Scientist: Which surface does this antibody Fv cover on its target, an HPt domain-containing protein from Flavobacteriales?

The target is: MLDPNAPIFEVSEEVRNSILEVYLRDAKQSIGEIEFGTIQKNHEDVRKAAHKLKGASATIGATQMTNICRSMENPLMQNLEMLSELKNTFETLKKEIG

The starting Fv is: VH: QVQLQQSGPELVRPGASVKMSCKASGYTFTSYPMHWVKQRPGQALEWIGMIRPSSGETTLNQKFRGKATLNVDKSSNTAYMQLSSLTSEDSAVYYCARYDAFGAYWGQGTTLTVSS VL: DIQMTQSPASLSASVGETVTITCRASENIYNNLTWYQQKQGKSPQLLVYNANYLAEGVPSRFSGSGSGTQFSLKINSLQPEDFGGYFCQHSSSYSYTFGGGTKLEVK

Folding the sequences together gives this model.
Amino acid sequence: MLDPNAPIFEVSEEVRNSILEVYLRDAKQSIGEIEFGTIQKNHEDVRKAAHKLKGASATIGATQMTNICRSMENPLMQNLEMLSELKNTFETLKKEIG
Amino acid sequence: QVQLQQSGPELVRPGASVKMSCKASGYTFTSYPMHWVKQRPGQALEWIGMIRPSSGETTLNQKFRGKATLNVDKSSNTAYMQLSSLTSEDSAVYYCARYDAFGAYWGQGTTLTVSS
Amino acid sequence: DIQMTQSPASLSASVGETVTITCRASENIYNNLTWYQQKQGKSPQLLVYNANYLAEGVPSRFSGSGSGTQFSLKINSLQPEDFGGYFCQHSSSYSYTFGGGTKLEVK
Repeated sequence: MLDPNAPIFEVSEEVRNSILEVYLRDAKQSIGEIEFGTIQKNHEDVRKAAHKLKGASATIGATQMTNICRSMENPLMQNLEMLSELKNTFETLKKEIG
Repeated sequence: QVQLQQSGPELVRPGASVKMSCKASGYTFTSYPMHWVKQRPGQALEWIGMIRPSSGETTLNQKFRGKATLNVDKSSNTAYMQLSSLTSEDSAVYYCARYDAFGAYWGQGTTLTVSS
Repeated sequence: DIQMTQSPASLSASVGETVTITCRASENIYNNLTWYQQKQGKSPQLLVYNANYLAEGVPSRFSGSGSGTQFSLKINSLQPEDFGGYFCQHSSSYSYTFGGGTKLEVK
């Protein structure tokens, strides 16, 4: 899930773990906003939350999360199938980080 | 951590209105919708509706249109539900719940008894 | 609106038995299904989220499965503390609805 060449692996393990812990917490919040906005068909709310999560995911090198979030900035991709993929990908990443 | 503290039990007469509260802590109140759920004794859970605290936008179950009104006070991190024109069918425990993508955090419930 | 049909409505079983409770959604909800346990007089407790992920602290004898329109909660080797109410919930479309519930009673 994480790009092994991501800059986050160039910092100390302690700093990296702190950054990843903040990421996991903030991602839960953003995914909640994406889910609610998708259900309510509030495209602007989804776009904003997806954009924020995309940037955070890219920063830690979570490539698959980044790609899903980029897709969900598009109203046509704001649907239950993409939401399911986002949530499953996050669970896989959470297990890897660990 | 996430906590939802609901107001105490209410005993009211038919035809009256009641307003109950749900105070949130341990998270950013405006980032999650607040849900309300009804449960009559021995019965299944029934979704009433939800409110987005950031905008005040609500979505109600059709069965509760005209019965329930949802509001928030962002300054106190508190959600409110008003029930109007009370009948004995409104006697129930009412829960607030905050959903994230991984499930809900529930309040302890507010018992409403509508009695002549 | 999406309707959830939960079965059975009640179930009698003995300690040590394995039971399965099912929920059916009226349309495809992918993996957007949650299972709760509710003891009498208590608020619901999360068991399974996103159809098959166990919540923290939930014993491994619980498992969730399914996707699309059919979902199951399986409880292996029932313990005395497992008797009580069980509910599914979905969060699709414009409503959050619950299954009708299952009352799991000791035989």

Colleague: A mostly helical face, where hydrophobic side chains lie among charged and polar ones. Structures and binding outcomes alike come from prediction, with nothing measured. H: and L: mark the antibody's heavy and light chains, and target residues have no prefix. Numbering is sequential along each chain.

Scientist: What does the first step, L:p.Tyr30Phe, do?

Colleague: Predicted affinity stays about the same, so the parent sequence, our best design so far, stands. Either ring at this CDR-L1 position rests on Leu80 and Glu81, suggesting that the hydroxyl adds little.

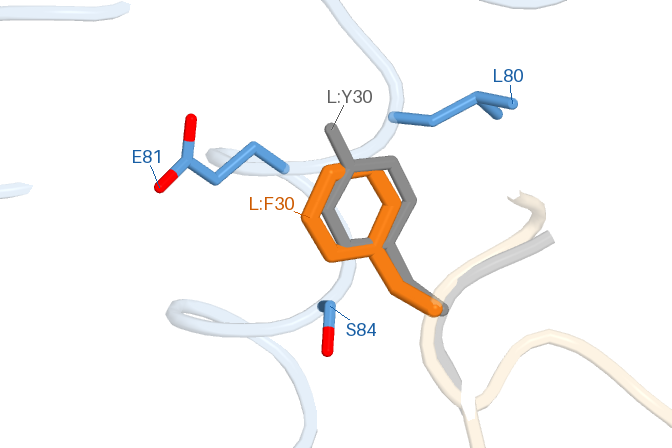
L:p.Tyr30Phe near Leu80, Glu81 and Ser84, with the old side chain gray, the new one orange and target residues blue. Only one of the repeated predictions is pictured each time, with dashes for its possible hydrogen bonds; the description keeps to bonds found in a majority of the models.

Scientist: And H:p.Thr59Ser + H:p.Ala101Gln + L:p.Asn50Ile?

Colleague: Together they are expected to reduce affinity. In the parent sequence, H:Thr59 hydrogen-bonds to Gln40, H:Ala101 sits against Ile31 and Lys87, and L:Asn50 hydrogen-bonds to Lys87. The variant cannot be placed reliably, and no single mutation can be blamed.

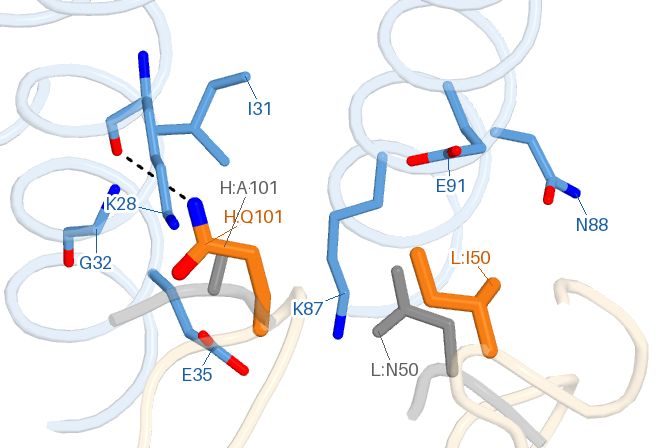
H:p.Ala101Gln + L:p.Asn50Ile near Ile31, Glu35 and Lys87.

Scientist: What about H:p.Ser31His + H:p.Thr59Ser + L:p.Ser93Gln?

Colleague: Reduced affinity is expected. The original residues hydrogen-bond to Gln29 and Gln40 and graze Ile39, respectively, but the new arrangement is uncertain. Both triples share H:p.Thr59Ser, though neither isolates it.

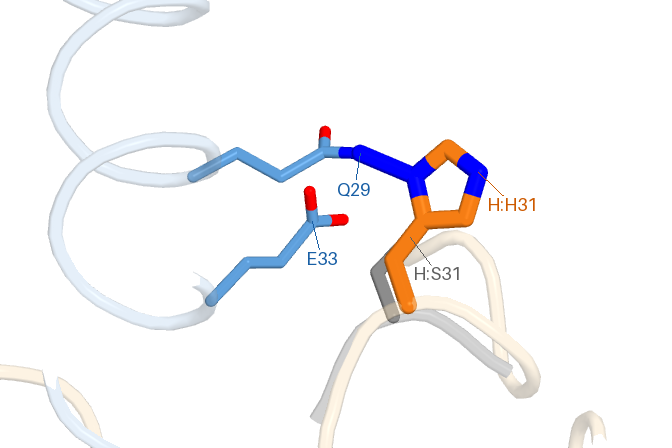
H:p.Ser31His beside Gln29 and Glu33.

Scientist: And L:p.Ser93Asp?

Colleague: It is expected to enhance affinity and joins the parent sequence. Where serine in CDR-L3 only brushes Ile39, aspartate forms a salt bridge with Lys41. That may steady the light chain, as L:Tyr94 and L:Asn32 gain hydrogen bonds to the backbones of Ile39 and Leu80.

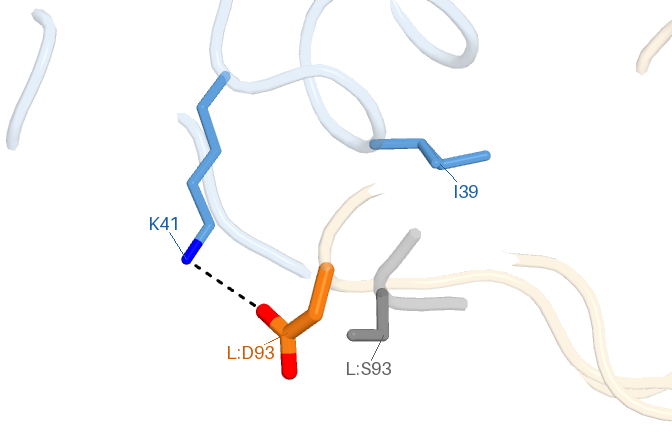
L:p.Ser93Asp with Ile39 and Lys41.

Scientist: How does H:p.Ala101Thr fare?

Colleague: Enhanced affinity is predicted, so it carries forward. In the current parent sequence, this CDR-H3 alanine hydrogen-bonds to Glu35 through its backbone. Threonine bonds to Glu35 and also nestles against Ile31 and Lys87, so its hydroxyl and methyl seem suited to this mixed patch. L:Tyr49 gains a hydrogen bond to Lys94.

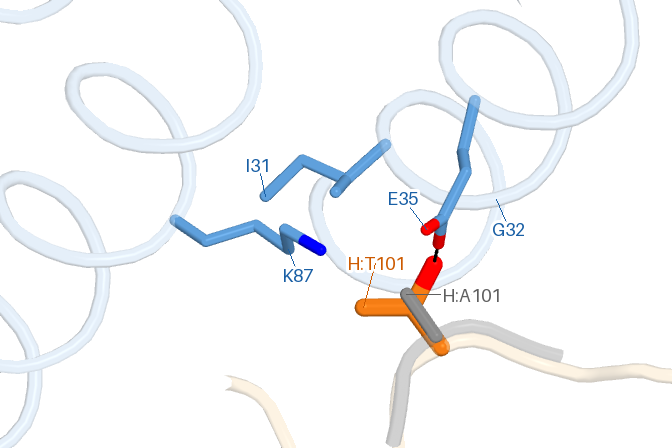
H:p.Ala101Thr among Ile31, Glu35 and Lys87.

Scientist: What happens with H:p.Ser31Asn?

Colleague: That is expected to reduce affinity. The CDR-H1 serine now just skims Glu33, while asparagine leans on Gln29. L:Tyr53 loses its hydrogen bond to Asn88, which may outweigh the new contact.

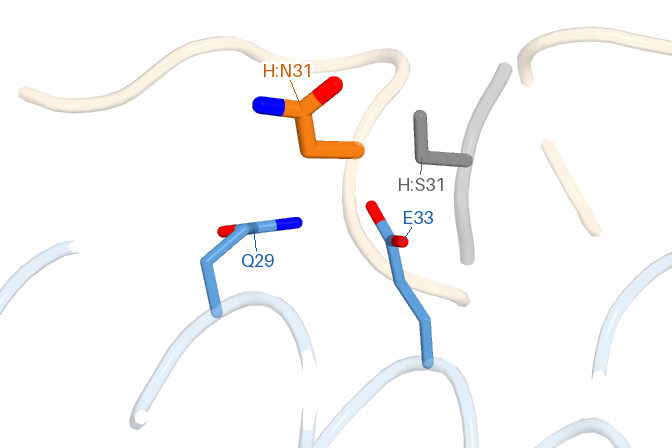
H:p.Ser31Asn beside Gln29 and Glu33.

Scientist: And L:p.Asn28Phe?

Colleague: Expected affinity falls sharply. This CDR-L1 asparagine hardly reaches Leu80, and the variant has no dependable placement, so the contacts leave the drop unexplained.

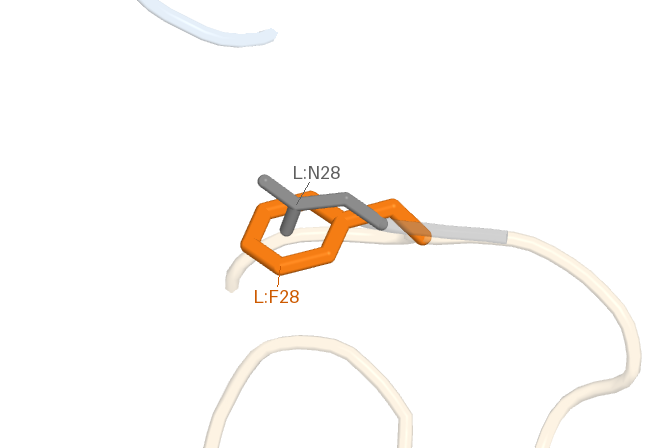
L:p.Asn28Phe, with no target residue near enough to draw.

Scientist: What of H:p.Thr101Asp + L:p.Tyr30Asn + L:p.Asn32Asp?

Colleague: The set is expected to reduce affinity greatly. It replaces the threonine bonded to Glu35, the ring on Leu80 and Glu81, and the amide linking Lys87 with the Leu80 backbone. Aspartate near Glu35 might be repelled, but the new geometry is uncertain and the three effects are inseparable.

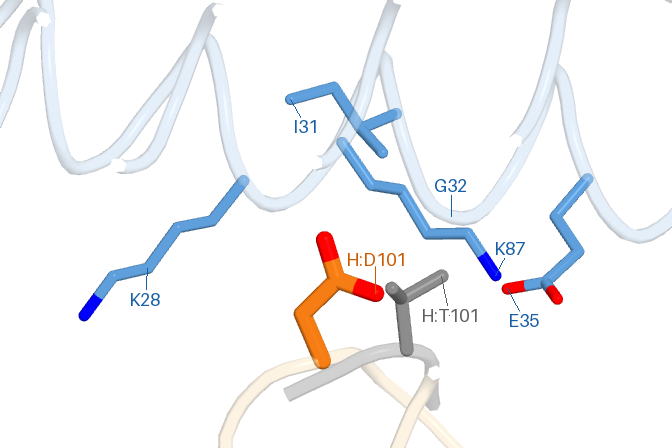
H:p.Thr101Asp laid onto the parent sequence's pose, near Ile31, Glu35 and Lys87.

Scientist: What does H:p.Phe102Gly do?

Colleague: A large reduction in affinity is predicted. The CDR-H3 ring lies against Lys28, Ile31 and Phe90, whereas glycine holds no lasting contact. Hydrogen bonds to Glu35, Lys94 and Asn88 vanish elsewhere, suggesting that the ring anchors a wider area.

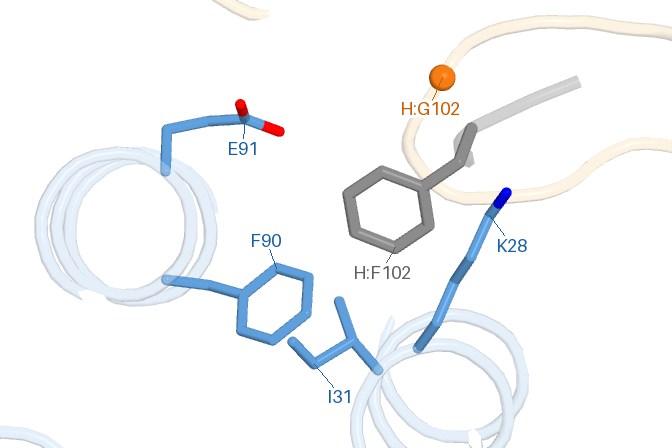
H:p.Phe102Gly with Lys28, Ile31, Phe90 and Glu91.

Scientist: And H:p.Asp100Tyr?

Colleague: It is expected to reduce affinity. Aspartate lightly touches Lys28, and tyrosine finds no stable partner. H:Thr101 loses Ile31 and L:Tyr49 loses its bond to Lys94, perhaps because CDR-H3 shifts.

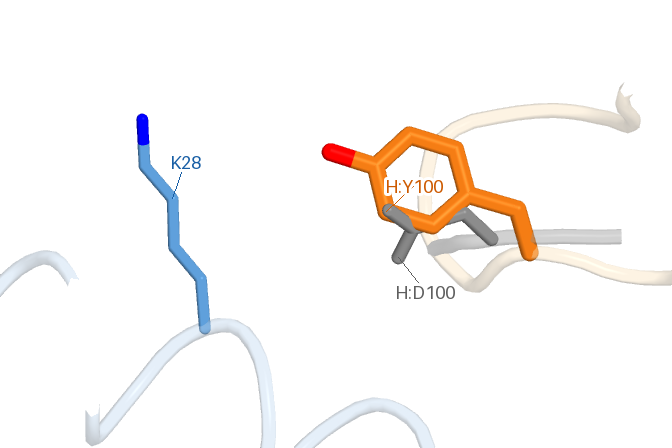
H:p.Asp100Tyr near Lys28.

Scientist: How about L:p.Ser91Ala?

Colleague: Predicted affinity is reduced. Both residues contact Ile39 from CDR-L3, so local packing offers no explanation. L:Tyr53 loses its bond to Asn88, hinting at an indirect role for the serine hydroxyl.

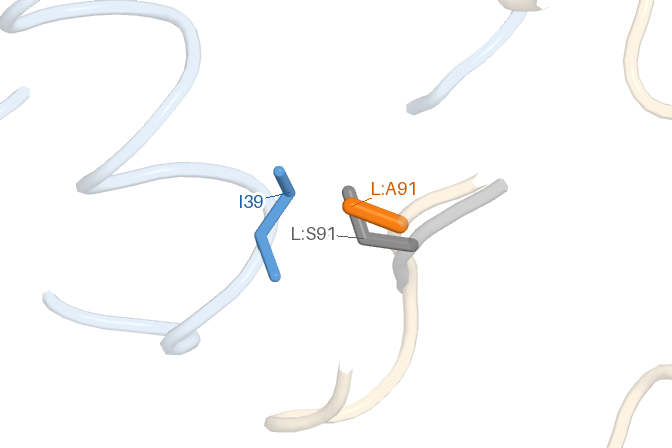
L:p.Ser91Ala beside Ile39.

Scientist: And H:p.Pro33Ser?

Colleague: This step is expected to reduce affinity substantially. Either residue meets Phe36, but L:Asn32 and L:His90 lose their contacts with Leu80. Proline's rigidity in CDR-H1 may help orient the whole Fv.

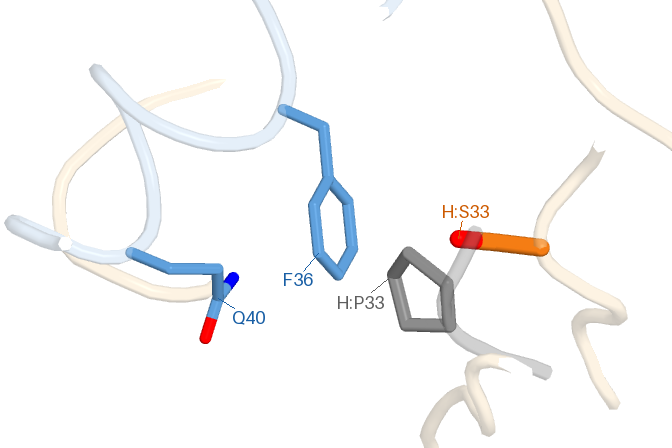
H:p.Pro33Ser with Phe36 and Gln40.

Scientist: What comes of H:p.Met50Asn?

Colleague: It is expected to enhance affinity and enters the parent sequence. By now the CDR-H2 methionine only grazes Gln40, while asparagine settles against Phe36. The shorter side chain may simply fit better.

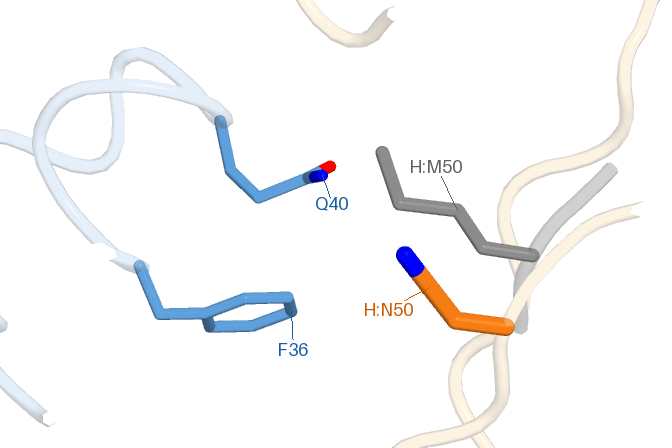
H:p.Met50Asn with Phe36 and Gln40.

Scientist: And H:p.Glu57Lys?

Colleague: Much lower affinity is expected. The glutamate has no consistent target contact, and lysine scarcely reaches Gln40. Despite gains at Gln29, Glu91 and Lys87, H:Asn50 leaves Phe36, and hydrogen bonds from H:Thr59 to Gln40 and L:Asn32 to Leu80 disappear. Reversing the charge may unsettle CDR-H2.

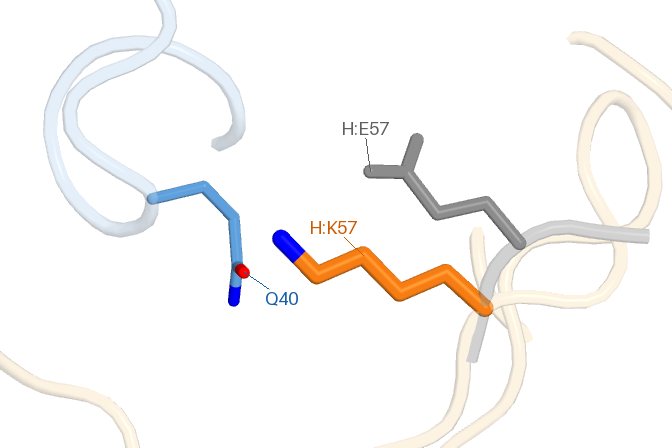
H:p.Glu57Lys near Gln40.

Scientist: What about L:p.Tyr94Glu?

Colleague: That is expected to reduce affinity. Tyrosine lies along Gln40 and Lys41 and makes a backbone hydrogen bond with Ile39. Glutamate touches Ile39 and Gln40 but lacks that bond and forms no salt bridge with Lys41. Other hydrogen bonds rearrange, so the ring probably helps seat CDR-L3.

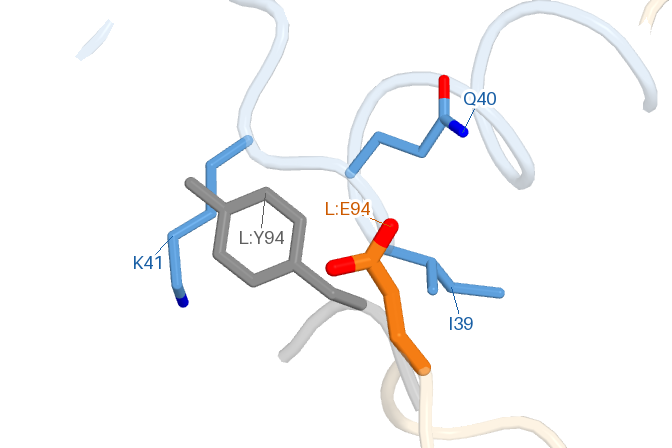
L:p.Tyr94Glu alongside Ile39, Gln40 and Lys41.

Scientist: And L:p.Ser91Trp?

Colleague: Predicted affinity drops steeply. Tryptophan keeps Ile39 and adds Phe36, with gains elsewhere at Ser84 and Lys87. However, L:Ser92 loses Leu80, L:Tyr96 loses Ile39, and L:Tyr53 loses its bond to Asn88. The bulky ring likely displaces its neighbours.

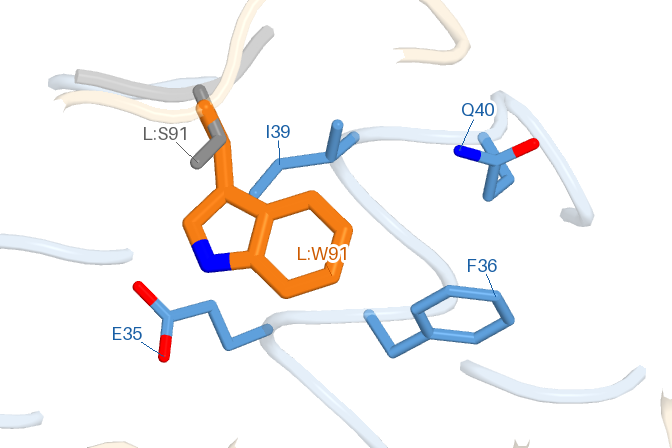
L:p.Ser91Trp among Glu35, Phe36, Ile39 and Gln40.

Scientist: How does H:p.Gly103Asp + L:p.Asn31Gly + L:p.Asn50Gly fare?

Colleague: The combination is expected to enhance affinity, and all three are kept. H:Asp103 forms a salt bridge with Lys28, where glycine has no regular partner. L:Gly31 trades faint contacts with Ser84 and Asn88 for a backbone hydrogen bond to Ser84. L:Gly50 gives up a bond to Asn88 and most of the contact with Lys87. Charge pairing and a closer backbone approach may both help, but their shares are unknown.

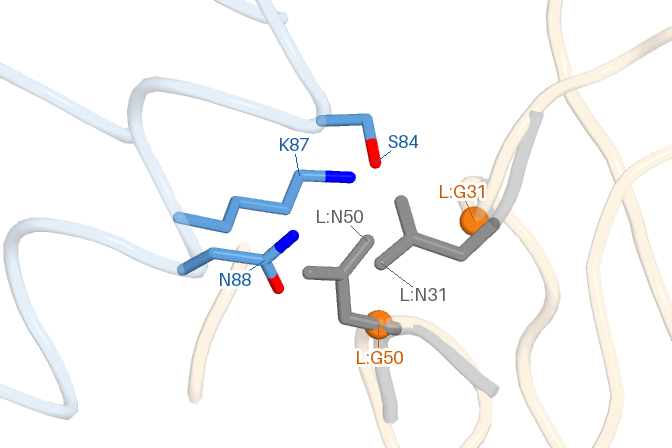
L:p.Asn31Gly + L:p.Asn50Gly near Ser84, Lys87 and Asn88.

Scientist: And L:p.Ser92Val?

Colleague: It is expected to reduce affinity greatly. Both side chains touch Leu80, yet L:Ile29 and L:His90 lose that leucine and L:Ser91 loses Ile39, although H:Thr101 gains a backbone bond to Glu35. Branched valine may crowd the loop.

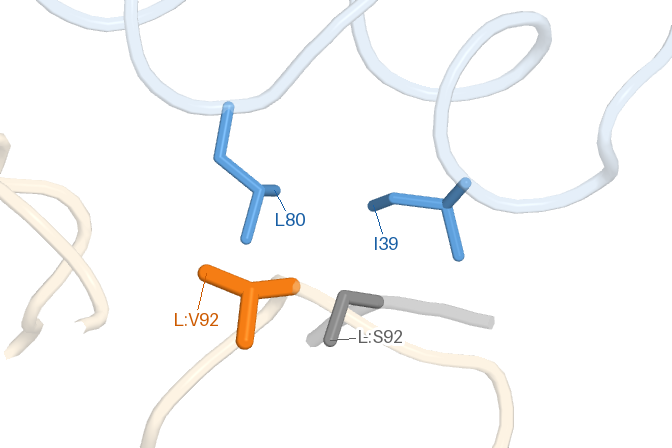
L:p.Ser92Val with Ile39 and Leu80.

Scientist: Which design is best overall?

Colleague: The one carrying H:p.Met50Asn + H:p.Ala101Thr + H:p.Gly103Asp + L:p.Asn31Gly + L:p.Asn50Gly + L:p.Ser93Asp. Its interface is confidently modelled, and its expected affinity is far above that of the starting Fv.

Its sequence is: VH: QVQLQQSGPELVRPGASVKMSCKASGYTFTSYPMHWVKQRPGQALEWIGNIRPSSGETTLNQKFRGKATLNVDKSSNTAYMQLSSLTSEDSAVYYCARYDTFDAYWGQGTTLTVSS VL: DIQMTQSPASLSASVGETVTITCRASENIYGNLTWYQQKQGKSPQLLVYGANYLAEGVPSRFSGSGSGTQFSLKINSLQPEDFGGYFCQHSSDYSYTFGGGTKLEVK

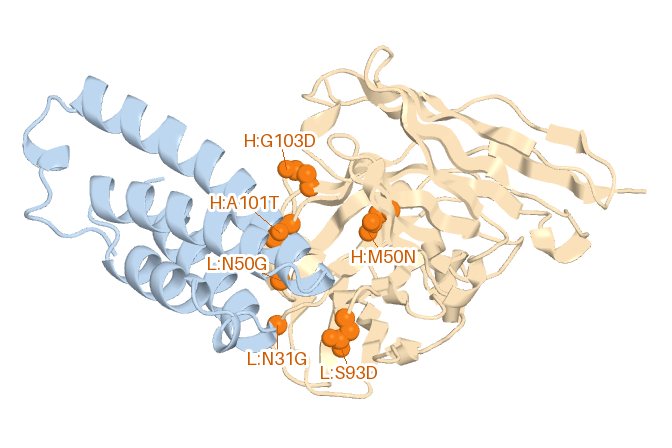
The whole final complex, with the target pale blue, the binder pale orange and side chains that differ from the start as orange spheres.

Scientist: So what does this target want from a binder?

Colleague: The predictions favor an aromatic anchor, H:Phe102, against Ile31 and Phe90, beside a small hydrogen-bonding H:Thr101 at Glu35. They favor aspartates that reach target lysines: L:Asp93 at Lys41 and possibly H:Asp103 at Lys28, whose benefit is seen only together with the two light-chain glycines.

Around Phe36, the preferred model has rigid H:Pro33, compact H:Asn50 and H:Arg52, which also pairs with Asp45. Light-chain rings cover the rest: L:Tyr94 and L:Tyr96 around Ile39, L:Tyr49 and L:Tyr53 at Glu91, and L:Tyr30, or equally phenylalanine, at Leu80. Polar H:Thr59 and L:Asn32 supply hydrogen bonds to Gln40 and Lys87.

The predictions also favor keeping small, polar L:Ser91 and L:Ser92. They argue against removing the rings of H:Phe102 or L:Tyr94, putting aromatics in place of L:Asn28 or H:Asp100, or reversing the charge of H:Glu57. Residues with little target contact can still matter, and a new contact can cost existing ones elsewhere.